# A helical minibinder against a DUF2513 protein from Anaerotignum

The target, all or one domain of a DUF2513 domain-containing protein from Anaerotignum: MELNPYCIKNILIVLEKSMEPDQFGVVRPIVPEELLGKPPLDCYPNNVLMYHIQQMFNSNLLVRGKTYINSGIPLISDISPVGHQYLKILKDETNFKKFVTALSKTPDILSALVSLIPK

The starting binder, 85 residues long: SEAELEAAIAQVEFNPADQAELDREKAPHVQRIISMMQEAIRENRDPVPEVEFLAGALGRVMKNDTRAMKKKVRNRRRAAAGLPQ

This is the structural model for those sequences.
């Protein structure tokens, strides 16, 4: 499946809004199905959204929570520190357009994101 | 207006076919979360905190799926009437 850079950014934005810490600084885990109907993610087919969540775990943008039987997709326990850094970068429209271009050249999310960091 | 769009979506009422479509689309999500609750009951000495967490998640899934179906039904009805999305 071809990676969609808009889907990746939208997942991070929705997770950032959904994962507000409690009075003790603890973030509630998210069951991936909670995202499927949540705008703007409701525009993606379920399998597309689940595939992108998996690839974002593999790219260390998301922190794995508990894994249950008959599912290869764990709970989302948090956005990783690297995930937060790249979300901040991708919120800039110029950097996001560079990410779109980089991802079209290589289907490796982490490699495309690393290419955005000035040397 | 984003607020006006959300209000319009919330006001959508399902006919029996729309309700059946929602039930079919949410069933895999509901089934997976119920399976997680069953696993929590089997594997933990005290499953109550995890089951309560998963029940909360199930409620949010159902709310989000209902809203998404209302948006889909609204867009479908507007397209049938020749209205813009």
């Amino acid at each position: 499946m071809e990676l969609n850079p808009y889907c990746i950014k939208n997942i991070l934005i929705v997770l950032e809004k959904s994962m507000e810490p409690d009075q003790f600084g603890v973030v509630r885990p998210i069951v991936p199905e909670e995202l499927l109907g949540k705008p703007p993610l409701d525009c993606y087919p379920n399998n597309v959204l689940m595939y992108h969540i998996q690839q974002m775990f593999n790219s260390n943008l998301l922190v794995r929570g508990k894994t249950y039987i008959n599912s290869g997709i764990p709970l989302i326990s948090d956005i990783s520190p690297v995930g937060h850094q790249y979300l901040k970068i991708l919120k800039d429209e110029t950097n996001f357009k560079k990410f779109v271009t980089a991802l079209s050249k290589t289907p490796d999310i982490l490699s495309a994101l690393v290419s955005l960091i000035p040397k | 207006s984003e607020a006006e769009l959300e209000a319009a979506i919330a006001q959508v009422e399902f006919n029996p076919a729309d309700q059946a479509e929602l039930d079919r689309e949410k069933a895999p999500h509901v089934q997976r979360i119920i399976s997680m609750m069953q696993e929590a009951i089997r594997e933990n000495r005290d499953p109550v905190p995890e089951v309560e967490f998963l029940a909360g998640a199930l409620g949010r899934v159902m709310k989000n799926d209902t809203r998404a179906m209302k948006k889909k039904v609204r867009n479908r009805r507007r397209a049938a009437a020749g209205l813009p999305q």

The binder's second and third helices lay across a chemically mixed site. The target offered nonpolar surface at Pro29, Val31, Leu36, Tyr68 and Leu75, acids at Glu33, Glu34 and Asp42, bases at Arg28 and Lys66, and an amide at Asn46. Nothing was tested at the bench: all structures and effects on binding were computed. Each variant was built on, and compared with, the best design so far, called the parent.

## Around the target's Val31 and Glu33

Put simply, I33M+F53V was predicted to make the binder stick far less tightly. In the parent, Ile33 and Phe53 both rested against the target's Val31, and the ring also reached target Arg28, Pro29 and Leu75. The variant had no reliable placement. Valine may have been too small to cover that patch, though the flexible methionine could also have been responsible.

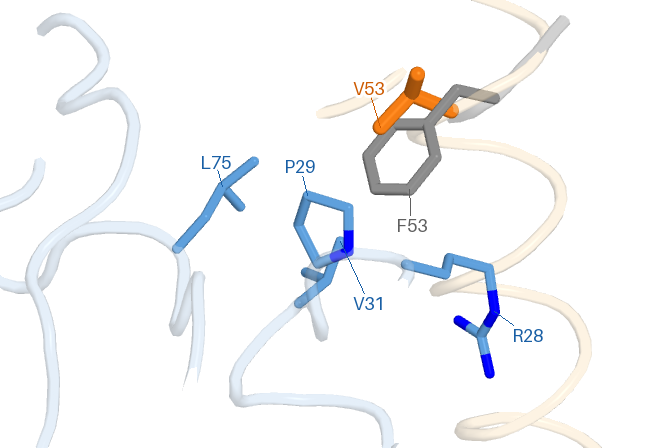
F53V laid onto the parent's pose by target Arg28, Pro29, Val31 and Leu75, with the old side chain gray, the new one orange and target residues blue. Dashes in these pictures mark polar contacts in a single prediction; only those that persist from model to model count as bonds in the text.

Predicted engagement of the target by the E39Q+V61F variant intensified, and it became the parent. Binder Gln39 kept glutamate's contacts with target Tyr68 and Ile69, including a hydrogen bond to the Ile69 backbone. Binder Val61 had touched target Glu33 and Glu34, whereas Phe61 lay against Glu33 and Leu36, plausibly a better nonpolar match. Nearby, the binder's His29 moved its hydrogen bond from target Asn46 to Glu33.

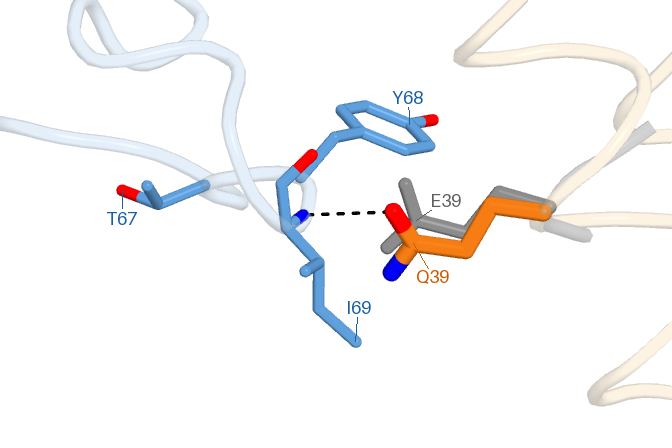
E39Q beside target Thr67, Tyr68 and Ile69.

Our model suggested that R32Q+F53M severely hindered recognition of the target. The parent's Arg32 formed a salt bridge with target Glu33 and hydrogen bonds to Ser71 and the Ile73 backbone. Glutamine lacks that charge and reach, while methionine lacks the flat face of the binder's Phe53. Either loss could explain why no dependable complex emerged.

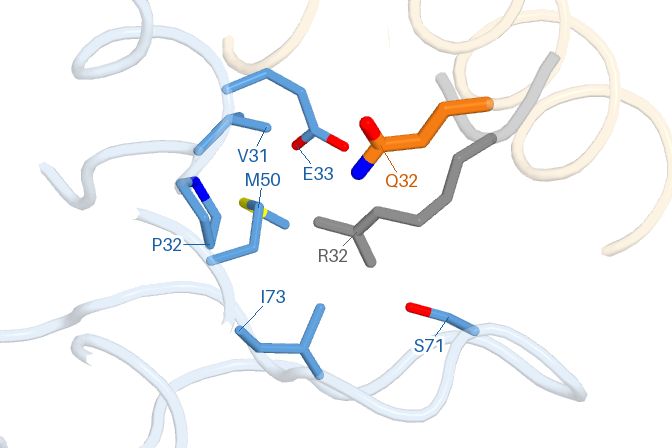
R32Q superimposed on the parent's pose, among target Glu33, Ser71 and Ile73.

In short, E25L+R60K was expected to loosen the binder's hold greatly, leaving its position uncertain. The parent's Glu25 touched target Asn46, and its Arg60 paired with target Glu34 while sitting near the like-charged Arg28. Lysine kept the charge but not arginine's broad hydrogen-bonding tip, and leucine removed a polar group. These contacts did not readily explain so large a drop.

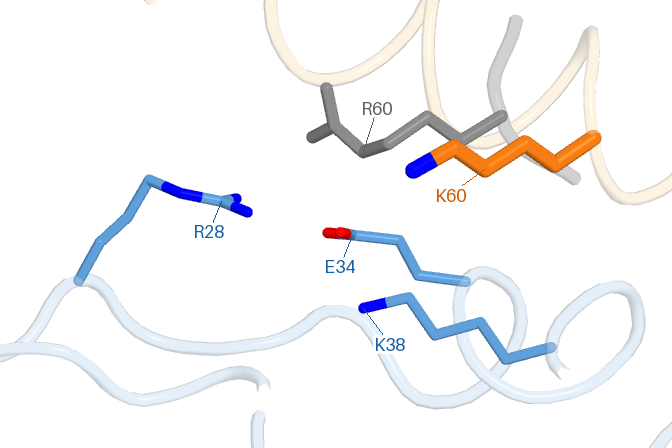
R60K near target Arg28, Glu34 and Lys38.

## From the target's Tyr68 across to Leu36

Modelled engagement by the Q39R+E50D variant waned sharply, and no trustworthy pose remained. The parent's Glu50 formed a salt bridge with target Lys66 and both touched and hydrogen-bonded to Tyr68. Aspartate, one carbon shorter, may have fallen short of them. Arginine in place of binder Gln39 also risked disturbing the hydrogen bond to target Ile69 and added positive charge near Lys66.

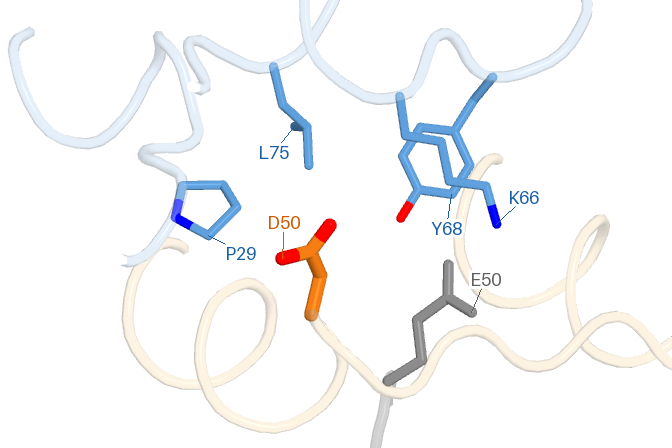
E50D placed on the parent's pose, with target Lys66, Tyr68 and Leu75.

The model indicated that I33D+F61Y strongly impaired recognition. The parent's Ile33 lay against target Val31 and Glu33, so aspartate would have put a charge beside both a nonpolar group and another acid. Tyrosine added a hydroxyl to the binder ring that met target Glu33 and Leu36. The variant could not be placed with confidence, and charge repulsion was a plausible but unisolated cause.

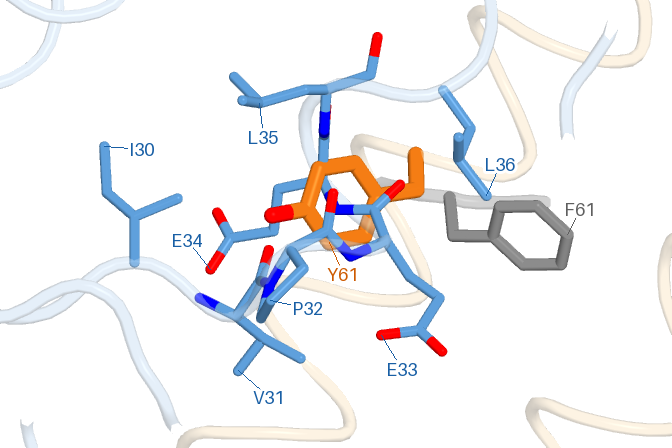
F61Y overlaid on the parent's pose, near target Glu33, Glu34 and Leu36.

Put simply, H29F+I33G made the binder stick much less tightly in the prediction, with no convincing pose. The parent's His29 hydrogen-bonded to target Glu33 and nestled against Leu36 and Met50, and phenylalanine could not supply that bond. Glycine removed the binder side chain covering target Val31, and it also tends to destabilize helices.

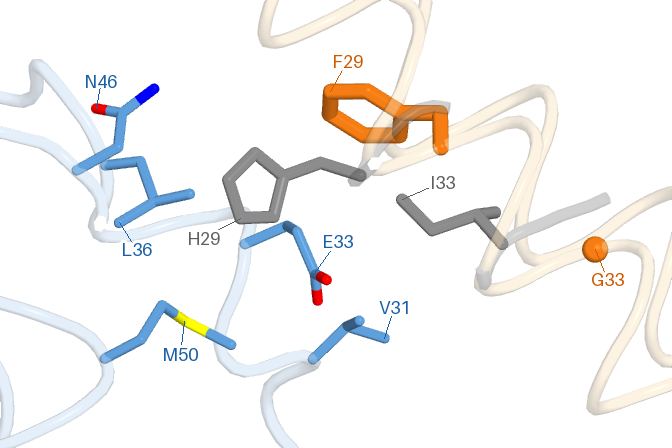
H29F+I33G laid onto the parent's pose, facing target Val31, Glu33, Leu36 and Met50.

Computed engagement by the D65M+A80R variant intensified, making it the new parent. Binder Asp65 had hydrogen-bonded to target Asn46, whereas Met65 packed against both Asn46 and Leu36. The binder's Glu25 lost most of its contact with that asparagine. Binder position 80 had no lasting contact before or after, so added nonpolar packing by methionine was the likelier explanation, although it was not tested alone.

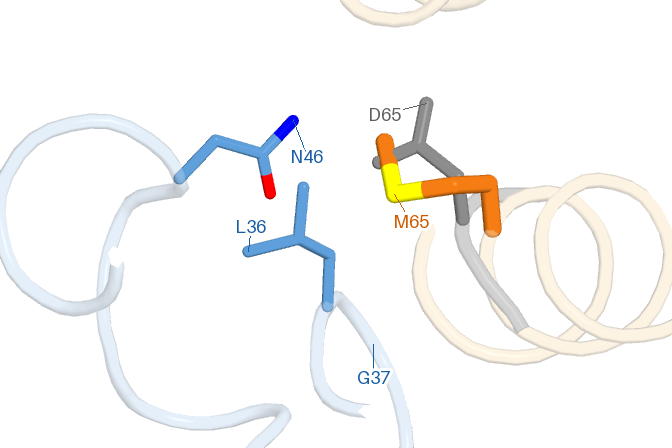
D65M beside target Leu36, Gly37 and Asn46.

## The target's Lys66 and the neighboring nonpolar patch

Our model suggested that Q39D+E43D had little effect on recognition, and the parent was retained. Binder Asp39 kept glutamine's hydrogen bond to the target's Ile69 backbone and its contact with Tyr68, but no longer packed against Ile69. Shortening binder Glu43 removed its salt bridge with target Lys66. That bridge seemed dispensable, perhaps because the binder's Glu50 also paired with the lysine.

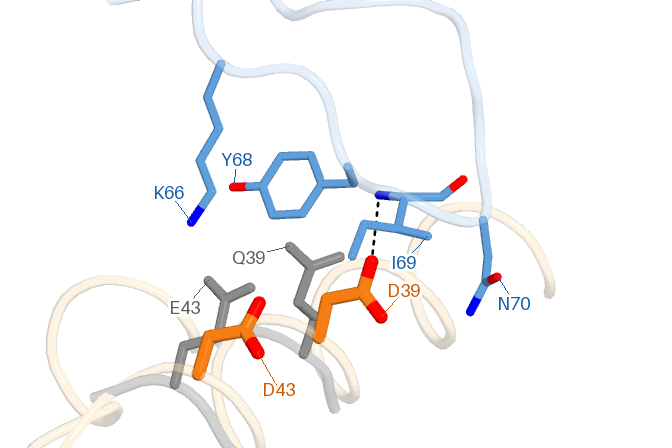
Q39D+E43D near target Lys66, Tyr68 and Ile69.

With I33V+F53L, the binder was predicted to stick about as before, so neither swap was kept. Binder Val33 still touched target Glu33 but lost Val31. Of the patch that the parent's Phe53 covered, leucine reached only target Pro29. The binder's Leu54 also left target Tyr68, while its Glu50 gained packing against Lys66. Why so much lost contact cost so little was unclear.

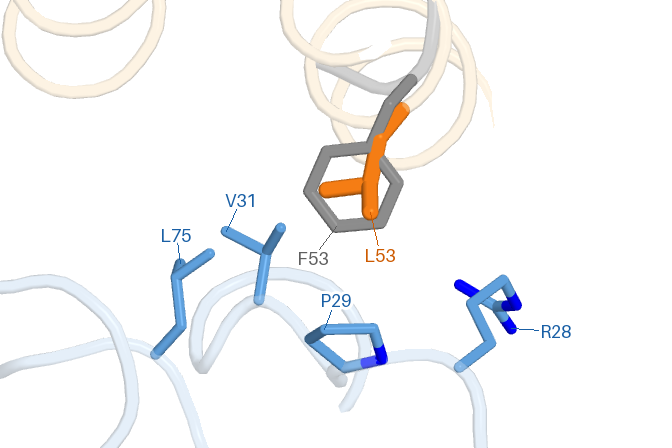
F53L with target Arg28, Pro29, Val31 and Leu75.

Predicted engagement by the L54Q+R60A variant fell steeply, and its placement became unreliable. The parent's Leu54 leaned on target Tyr68, and glutamine made that surface polar. Alanine removed binder Arg60's salt bridge with target Glu34, along with its possible repulsion from Arg28. Any such relief was evidently not enough to offset the losses.

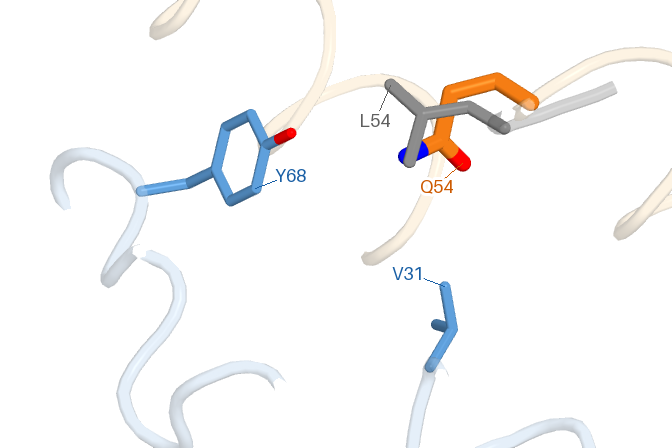
L54Q superimposed on the parent's pose, by target Val31 and Tyr68.

The model suggested that F53L+M65K badly hindered recognition, yielding no credible complex. Leucine again replaced the binder ring on the target's Pro29 and Val31 patch, and lysine brought a charge to where the parent's Met65 met target Leu36 and Asn46. Since F53L had been tolerated alongside I33V, suspicion fell on the lysine, although the leucine may have depended on its partner swap.

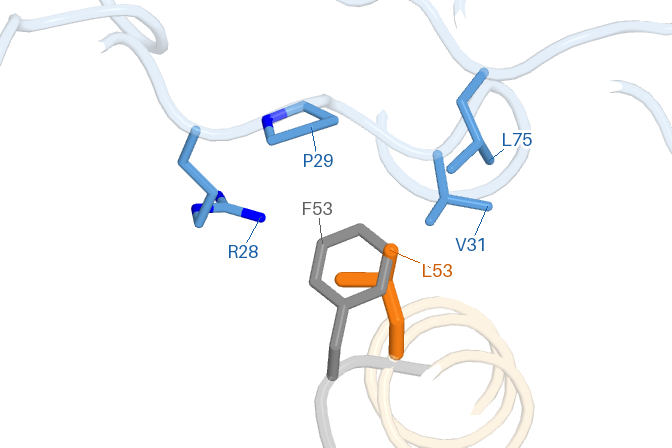
A close-up of F53L near target Arg28, Pro29, Val31 and Leu75.

Put simply, Q31D+Q39E left the expected grip about the same, and the parent stayed. Binder position 31 had no steady contact in either form. The restored binder Glu39 met target Tyr68 and Ile69 just as glutamine had, while the binder's Glu43 lost its bridge to target Lys66. This near-neutral reversal suggested that the earlier gain from E39Q+V61F came mainly from the phenylalanine.

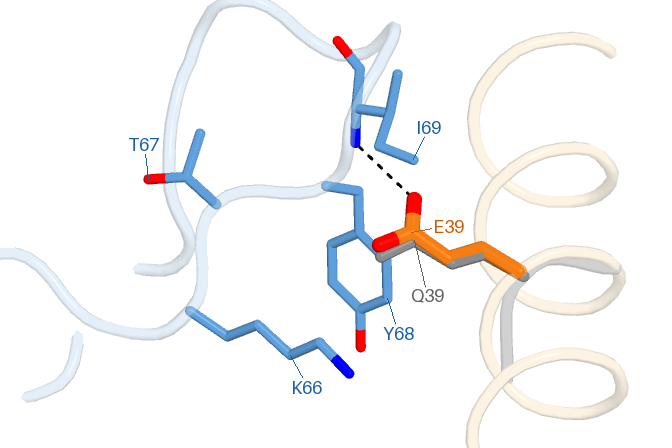
Q39E beside target Lys66, Tyr68 and Ile69.

## Around the target's Asn46, Gly37 and Tyr68

Modelled engagement by the E25A+M36F variant waned greatly, with no secure pose. The parent's Glu25 only grazed target Asn46, whereas its Met36 packed against target Tyr68. A rigid ring may not have fitted where flexible methionine did. However, both variants that stripped the polar group from binder position 25 fared poorly, so the alanine could not be dismissed.

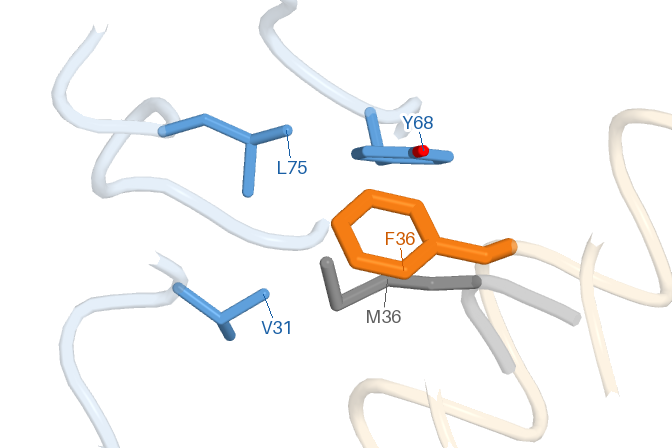
M36F placed on the parent's pose, near target Val31, Tyr68 and Leu75.

Our model suggested that H29M+N64Q greatly hindered recognition, though this variant kept a defined pose. Binder Met29 still touched target Glu33 and Leu36 and traded Met50 for Asn46, but lost histidine's hydrogen bond to Glu33. Binder Gln64 retained asparagine's contacts with target Gly37 and Lys38 and added a hydrogen bond to the Glu34 backbone. The binder's Leu54 and Met65 also slipped off target Tyr68 and Asn46, respectively. As with H29F, the missing histidine hydrogen bond was a reasonable suspect.

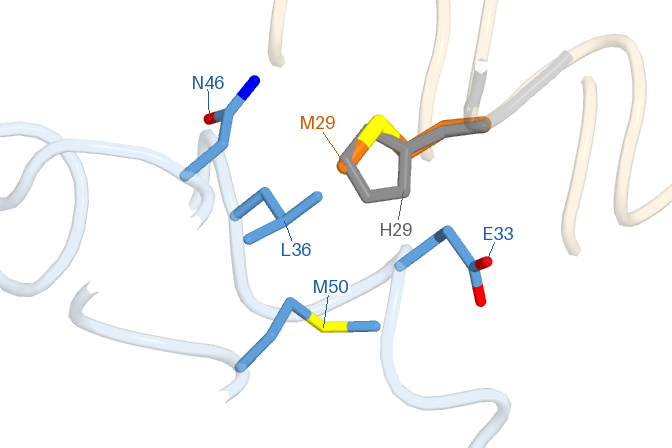
H29M among target Glu33, Leu36, Asn46 and Met50.

Simply stated, E50D+M65Q was predicted to make the binder stick less tightly. Binder Asp50 lost glutamate's contacts with target Tyr68 and scarcely reached Lys66, which also lost its bridge to binder Glu43. Binder Gln65 exchanged methionine's packing for hydrogen bonds to target Asn46 and the Leu36 backbone, and binder Arg67 gained contact with target Pro39. The new interactions apparently failed to repay the lost reach and packing.

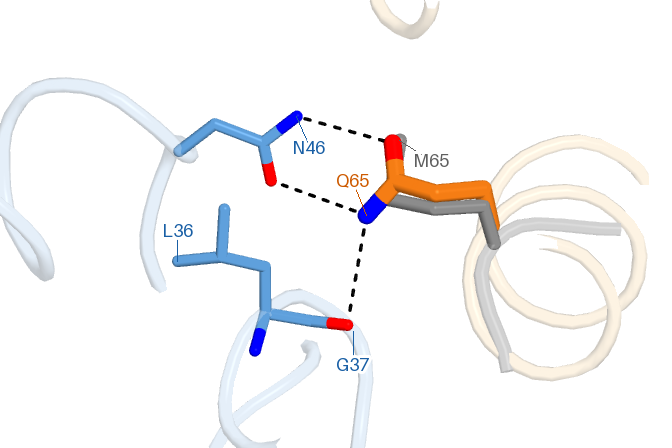
M65Q beside target Leu36, Gly37 and Asn46.

Computed engagement by the E50A+A68Y variant dropped sharply, and no pose could be trusted. Alanine removed the binder carboxylate that had held target Lys66 and Tyr68. The parent's Ala68 only brushed target Gly37 and Asp42, where a bulky tyrosine might have been crowded. Every variant that changed binder Glu50 did worse, though each carried another swap.

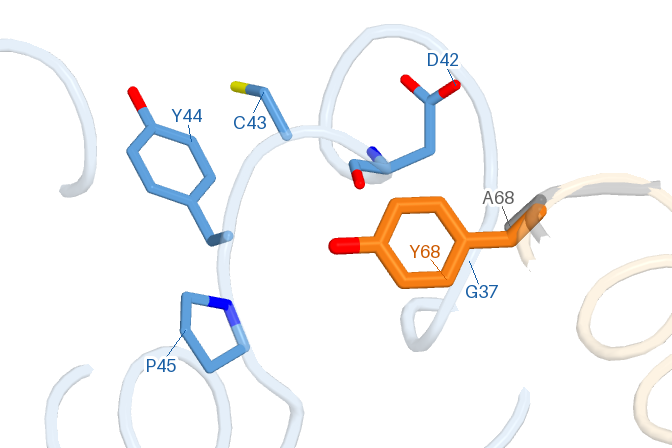
A68Y overlaid on the parent's pose, near target Gly37, Asp42 and Pro45.

The model suggested that E25Q+N64H left recognition essentially unchanged, and it was not carried forward. Binder Gln25 skimmed target Asn46 as glutamate had, so a charge there seemed unnecessary. Binder His64 kept asparagine's contacts with target Gly37 and Lys38 and added a hydrogen bond to the Glu34 backbone, with no evident benefit.

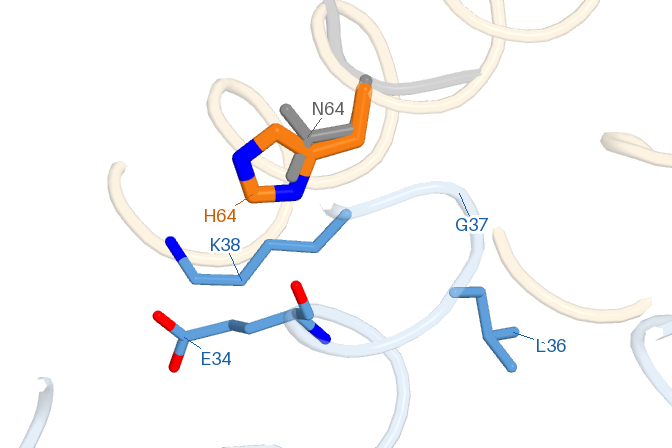
N64H near target Glu34, Gly37 and Lys38.

## The whole interface

The best design overall carried E39Q+V61F+D65M+A80R. It was predicted to bind far better than the starting design, with a confidently modelled interface.

Its sequence: SEAELEAAIAQVEFNPADQAELDREKAPHVQRIISMMQQAIRENRDPVPEVEFLAGALGRFMKNMTRAMKKKVRNRRRARAGLPQ

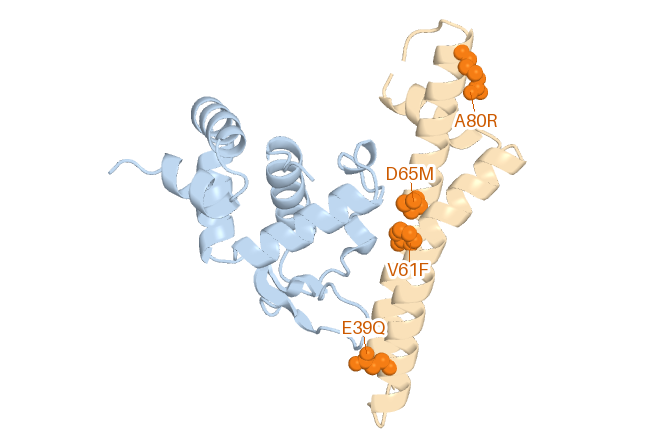
The final complex, with the target pale blue, the binder pale orange and side chains that differ from the start as orange spheres.

Because swaps came in pairs, preferences at single positions remained inferences. The predictions favored nonpolar cover for the target's Leu36, supplied by the binder's Phe61 and Met65. They also favored keeping the binder's His29 and Arg32 against target Glu33, its Arg60 against Glu34, and its full-length Glu50 reaching Lys66 and Tyr68. The binder's Arg67 and Lys71 paired with target Asp42 but were never varied.

Around target Val31 and Tyr68, the predictions favored a branched nonpolar residue at binder position 33, methionine at 36, leucine at 54 and phenylalanine at 53, where leucine was tolerated in only one pairing. There was more freedom at the binder's edges: position 39 accepted glutamine, glutamate or aspartate, 43 either acid, 25 glutamate or glutamine, and 64 asparagine or histidine.

On the binder, the predictions argued against charge at position 33, lysine at 65, shortening Glu50, giving up the hydrogen bonds of His29 or Arg32, and placing bulky rings at 36 or 68. What they favored for this target was nonpolar packing on its nonpolar patches, framed by polar side chains long enough to reach their partners.